The target is a bacteriophage protein, possibly a single domain of it.

Target sequence: MIIKSNLLRAALVCVAKNDPRYYLYGVHITSKYLESTNGHVALRLEHGVNTRRQAIVQFHGKIPKKAETTELHFTKEPYAVHRDIAGVRVGFTVLSMLDGLFPDLDRVIPKKVENGIPHFQAEYLAYPYEMFKADSGFITVSMYPSGMTDSCLMKFSDNINQRYGNPQFVVMPCRV

The binder is a helical minibinder of 65 residues.

Starting sequence: MDDDYDEDDEYRYSFLPLADYGNTLQQRHRDDPEGIARLKAAYRALVDGEISDEEFRARAEEIFR

This is the structural model for those sequences.
């Protein structure tokens, strides 16, 4: 399975790092989507690959910034090969296949906008910059809050949508 | 665990109510691979909209009773 490396780099921004829910350390791959969450933010994007794959995949290392494609090998010892635009290998990442039930992101992506003045951790509001900064010097977000207690949907420019598989990003508000 | 910044200042609503439940059952019953396979099938049916939250919970209880 070959996926554009920028999609995986974006999804990896949103994985958990210090959570007892070990299945959140990975990127969830479905037939249509890459999905990731740390319980405070969630990302869903379209990978554009024809696959029936259902897996939660932990990456043990970063995907090089110059990688254009990442080829996933789901062997007994899973790994990924990263290649640049010329097809030259620029990296190798060990993978773990995680065993768990990934959250249903259809339940966390809000369906309506509700008025309010929600509060957010600023670090989570910076996630879109971390996800997309390699491909744009100008990154804008449109925010669609759902009152003070439900997730806020962020939408992006046409350029980001085209390059990143129509990403949907949500952030949970915090109580002050 | 310092109170300098109040971790309760985060309003954390779980994205994961039935996933958390299902993963707890999977960990608890990790020695029952057939039961886990049935649980995973029930969870896929839930995510696909084929069964309700209540029906998923009922199936999970039946699998691991």
């Amino acid at each position: 399975m070959i996926i554009k490396s920028n999609l995986l780099r974006a999804a990896l921004v949103c994985v958990a790092k210090n959570d007892p829910r070990y299945y959140l350390y990975g990127v969830h791959i479905t037939s249509k989507y890459l999905e990731s969450t740390n319980g405070h933010v969630a990302l869903r994007l379209e990978h554009g690959v024809n696959t029936r794959r259902q897996a939660i995949v932990q990456f043990h290392g970063k995907i090089p910034k110059k990688a254009e494609t990442t080829e996933l090998h789901f062997t007994k010892e899973p790994y990924a090969v990263h290649r640049d635009i010329a097809g030259v290998r620029v990296g190798f990442t060990v993978l773990s296949m995680l065993d768990g039930l990934f959250p249903d992101l259809d339940r966390v992506i809000p369906k309506k906008v509700e008025n309010g003045i929600p509060h957010f951790q600023a670090e989570y509001l910076a996630y879109p910059y971390e996800m997309f900064k390699a491909d744009s010097g100008f990154i804008t977000v449109s925010m669609y809050p759902s009152g003070m207690t439900d997730s806020c949907l962020m939408k992006f420019s046409d350029n980001i949508n085209q390059r990143y598989g129509n990403p949907q990003f949500v952030v949970m508000p915090c109580r002050v | 665990m310092d109170d300098d910044y109040d971790e309760d200042d985060e309003y954390r609503y779980s994205f994961l109510p039935l996933a958390d439940y299902g993963n707890t059952l999977q960990q608890r019953h990790r020695d029952d691979p057939e039961g886990i396979a049935r649980l995973k099938a029930a969870y896929r049916a839930l995510v696909d909209g084929e069964i309700s939250d209540e029906e998923f919970r009922a199936r999970a209880e039946e699998i691991f009773r």

The site centres on a target loop running from D99 to D104, where nonpolar L101 and P103 lie between two acidic residues. Around it are the target's Y22, Y23, R107 and V108 in helices, T37 in a strand, and G39, M172 and R175 in loops. All structures and effects described here are computed, not measured by experiment. Each variant is compared with the parent sequence, meaning the best design so far.

The first variant combines D8S and Y11F in binder helix 1 with L39R in helix 3. Y11 rests against target T149, C174 and R175, while D8 grazes target R175 and L39 grazes target L101. Predicted binding is far weaker, and the binder cannot be placed reliably. Losing the tyrosine hydroxyl or putting a charge beside L101 could be responsible, but the effects cannot be separated.

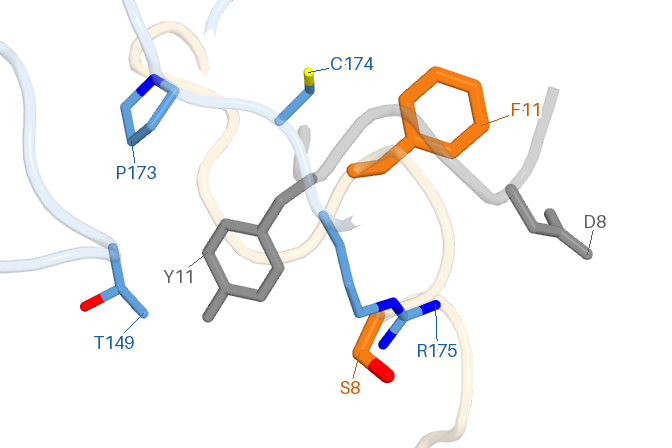
Y11F and D8S are overlaid on the parent pose near target T149, C174 and R175, with old side chains gray, new ones orange and target residues blue. Only one of the repeated predictions is pictured each time, with dashes for its possible hydrogen bonds; the text goes by what most predictions agree on, which may be fewer bonds.

L16F enlarges a helix 2 leucine that lies against target P103. This variant ranks better and becomes the parent sequence. The ring keeps P103 and also reaches target T37 and V108, probably filling space that leucine leaves empty. Elsewhere, binder A19 gains contact with P103, and binder Y11 loses target T149.

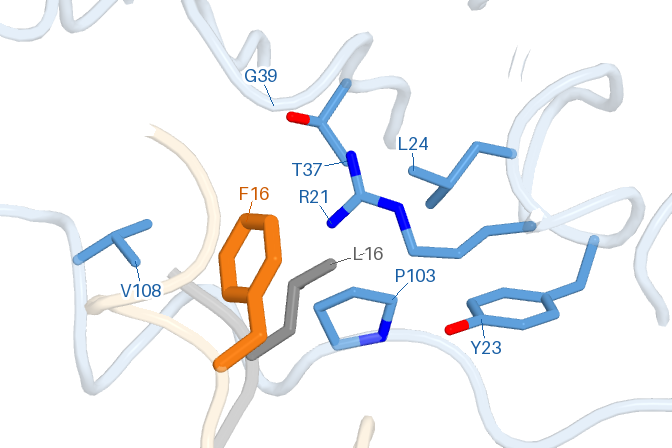
L16F is shown with target T37, P103 and V108.

Next door, F15P replaces a ring that contacts target V108 and M172. The substitution is expected to help and is carried forward. Proline retains only M172, so the contacts do not explain the gain. Its rigid backbone may suit this early part of helix 2.

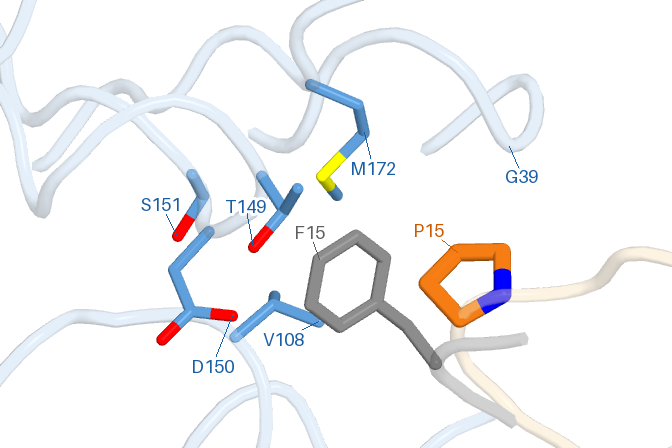
F15P appears beside target V108 and M172.

D20A removes a helix 2 carboxylate that hydrogen-bonds to target Y23. It is predicted to be severely damaging. Alanine makes only glancing contact with the tyrosine, which suggests that the polar interaction matters.

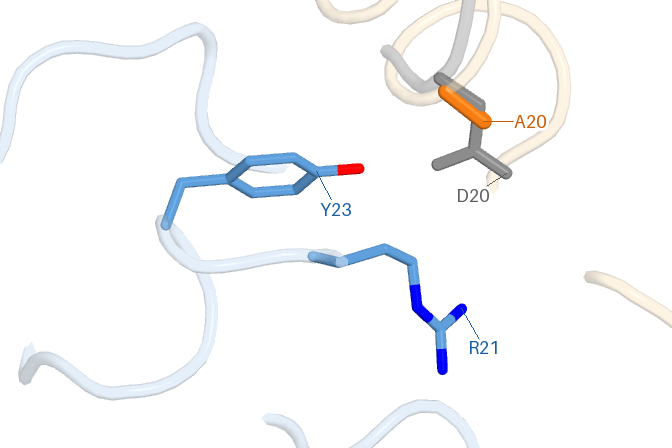
D20A is drawn with target R21 and Y23.

Y11H, D20N and N23R come together. Binder Y11 now has no consistent partner, D20 bonds to target Y23, and binder N23 lies against target Y23 and L101, hydrogen-bonding to the latter's backbone. The variant ranks far worse, with no dependable binding arrangement. Disturbing neighbouring polar contacts on helix 2 is a plausible cause.

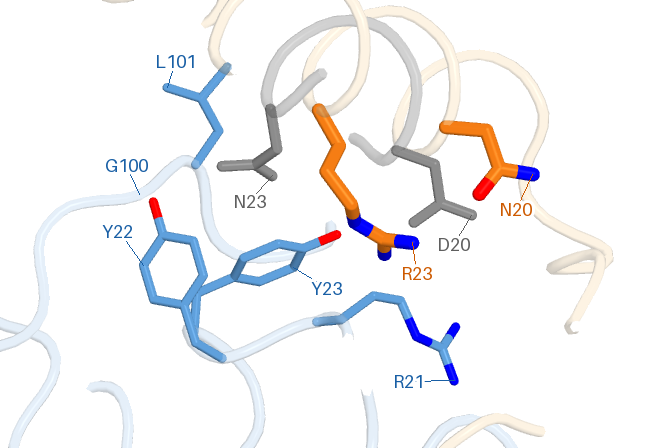
N23R and D20N are overlaid on the parent pose near target Y23, G100 and L101.

Another variant joins F16Y, D20R and V47A. In the parent sequence, F16 contacts target T37, P103, L105 and V108, D20 bonds to target Y23, and V47 in helix 3 leans on target D104. The combination is predicted to impair binding greatly, and its contacts are uncertain. Given the D20A result, the charge reversal at position 20 is a reasonable suspect.

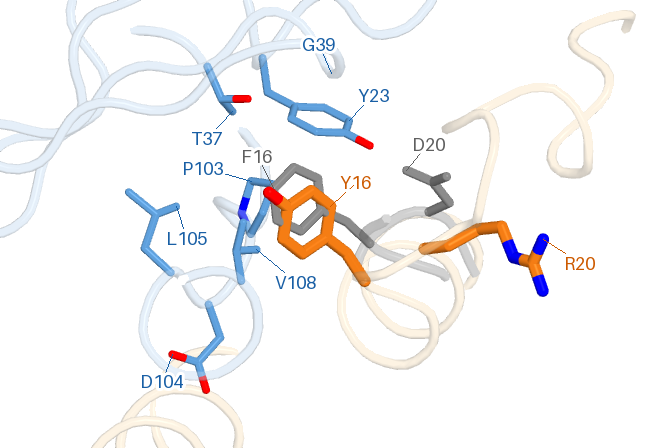
F16Y and D20R are shown among target Y23, T37, P103 and V108.

G22Y, L46Y and V47N span helices 2 and 3. G22 and L46 only brush target L101 and R107, respectively, while V47 meets target D104. Predicted binding is much weaker, and no trustworthy pose emerges. A tyrosine may crowd the space at position 22, or asparagine may fit less well than valine.

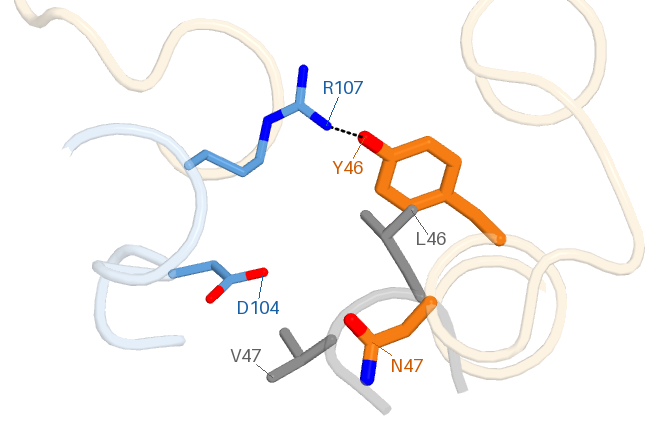
L46Y and V47N appear with target D104 and R107.

In helix 4, D53P replaces an aspartate that forms a salt bridge with target R107. The change is predicted to be tolerated, without a gain, and the parent sequence stays. Proline hardly reaches R107, but binder L18 now contacts it, and binder F16 trades target L105 for G39. The salt bridge may contribute little, or these shifts may offset its loss.

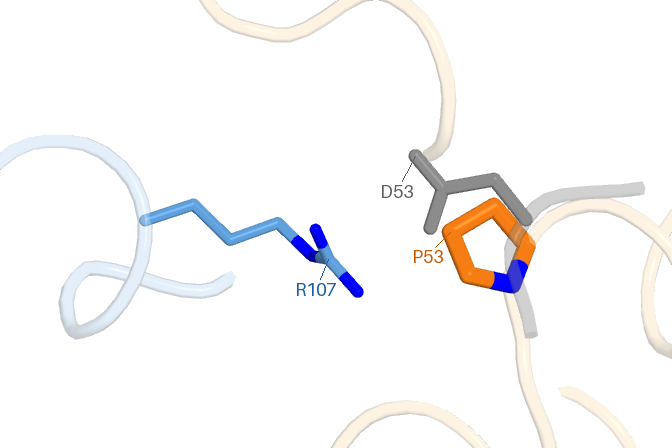
D53P is drawn beside target R107.

The next variant carries Q27R, L39E and V47G. Q27 skims target Y22, L39 now sits against target L101, and V47 contacts target D104. Together they are expected to hurt badly, leaving the binder's placement unresolved. A charge beside nonpolar L101 and a flexible glycine within a helix are both plausible costs.

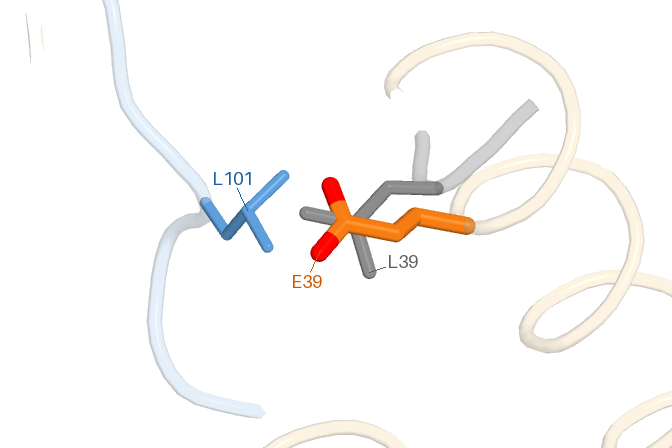
L39E is overlaid on the parent pose next to target L101.

P17G, Q26M and L46Y follow. P17 has no lasting target contact, Q26 in helix 2 hydrogen-bonds to target D99, and L46 lightly touches target R107. This set is predicted to improve binding, and all three enter the parent sequence.

G17 still lacks a steady partner. M26 lies across target D99 and L101, while Y46 rests against R107 and hydrogen-bonds to it through both side chain and backbone. Binder P15 moves from target M172 to R107 and V108, binder F16 exchanges target L105 for G39, and binder D53 loses its salt bridge. Methionine suits a leucine neighbour, and tyrosine offers arginine both a flat face and a hydroxyl, but no single substitution can be credited.

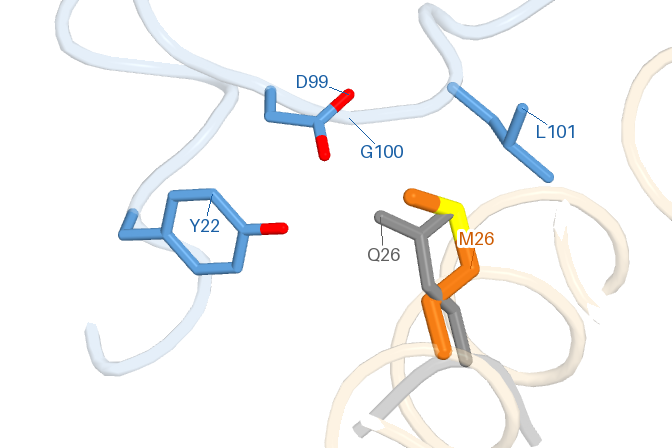
Q26M is shown with target Y22, D99, G100 and L101.

E10L replaces a helix 1 glutamate that forms a salt bridge with target R175. Predicted binding is about the same, and the substitution is not kept. Leucine finds no regular contact, but binder E7 takes over the salt bridge, which may compensate.

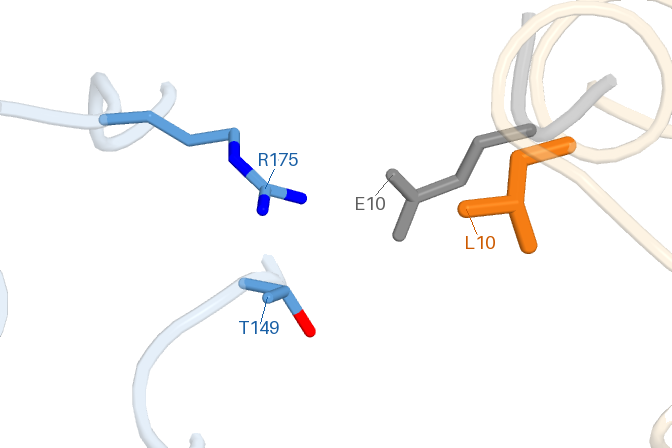
E10L appears near target T149 and R175.

F16Y, now alone, adds a hydroxyl to the ring nestled among target T37, G39, P103, V108 and M172. It ranks level with the parent sequence, so phenylalanine stays. Tyrosine keeps those contacts and hydrogen-bonds to T37, while binder Y46 gains target D104 and loses its backbone bond to R107. The new bond may only repay the cost of taking the hydroxyl out of water. This points toward D20R or V47A in the earlier combination, although the parent sequence has since changed.

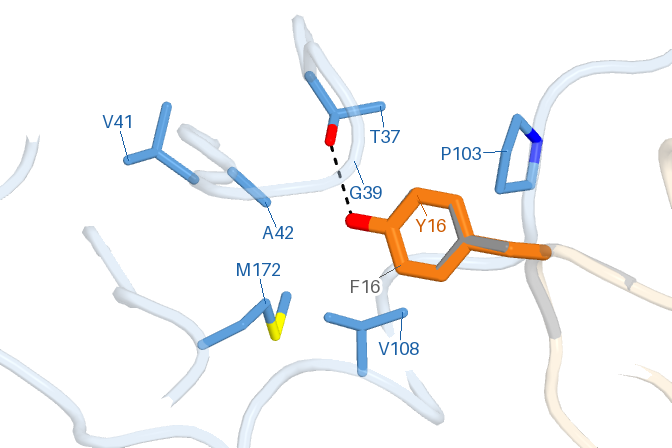
F16Y is drawn among target T37, G39, P103, V108 and M172.

E7K reverses the charge of a helix 1 residue with no persistent target contact. It is expected neither to help nor to hurt, and is not retained. The lysine only grazes target R175, probably too loosely for repulsion to matter.

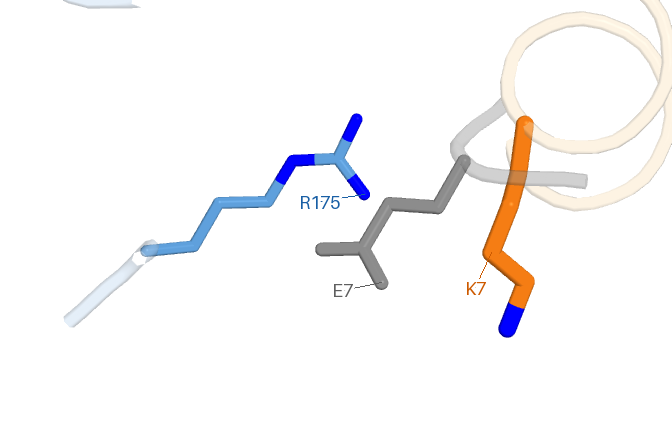
E7K is shown with target R175.

N23V replaces the binder asparagine that contacts target Y23, G100 and L101 and bonds to the L101 backbone. Predicted binding is essentially unchanged, and asparagine remains. Valine loses the hydrogen bond but keeps those neighbours and adds target Y22, against which binder Q27 no longer rests. Binder A19 gains target L101, and Y46 gains target D104. Added packing seems to balance the lost bond.

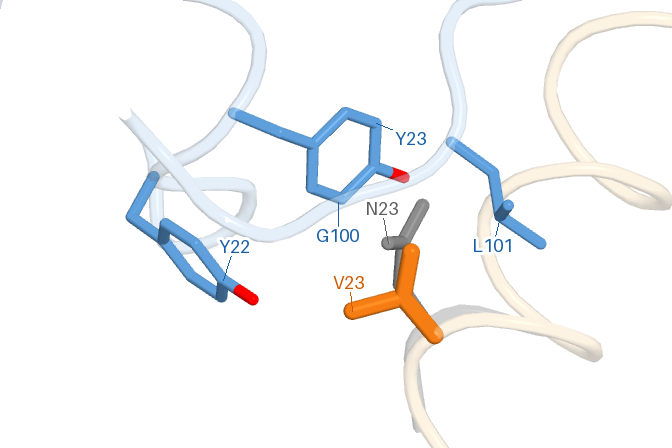
N23V appears with target Y22, Y23, G100 and L101.

I51L reshapes a binder loop residue at the fringe of target R107. The variant ranks about the same and is not adopted. Leucine's contact is just as marginal, which likely explains the indifference.

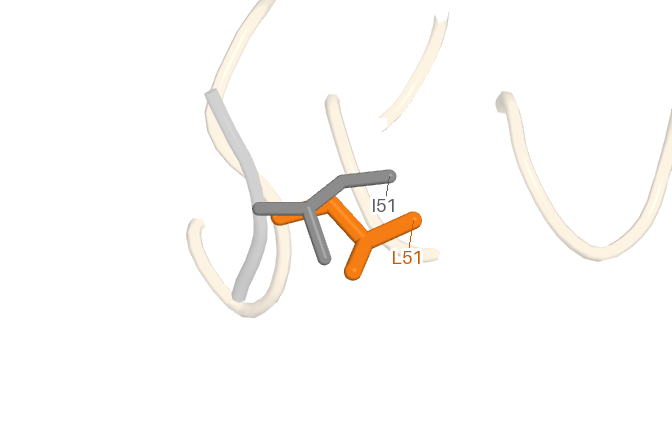
I51L is shown in close-up on the binder.

The best design carries F15P, L16F, P17G, Q26M and L46Y. It ranks far better than the start, and its interface is predicted with confidence.

Final sequence: MDDDYDEDDEYRYSPFGLADYGNTLMQRHRDDPEGIARLKAAYRAYVDGEISDEEFRARAEEIFR

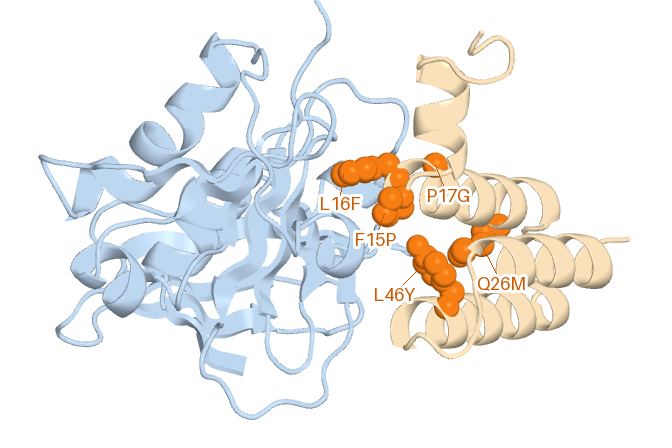
The final complex shows the target in pale blue and the binder in pale orange, with changed side chains as orange spheres.

The predictions favor an aromatic ring at binder position 16, facing target T37, P103 and V108, with proline at 15 and aspartate at 20 beside target Y23. As a group, they also favor glycine at 17, methionine at 26 against target L101 and tyrosine at 46 against target R107. Position 23 accepts asparagine or valine. Binder K40 pairs with target D99, and binder Y43 meets target L101 and the F102 backbone, though neither is varied.

The substitutions tried at binder positions 7, 10, 51 and 53 make little predicted difference. The clearest thing to avoid is losing D20. Placing a charge at 39 or replacing V47 also looks risky, though that evidence comes only from combined substitutions.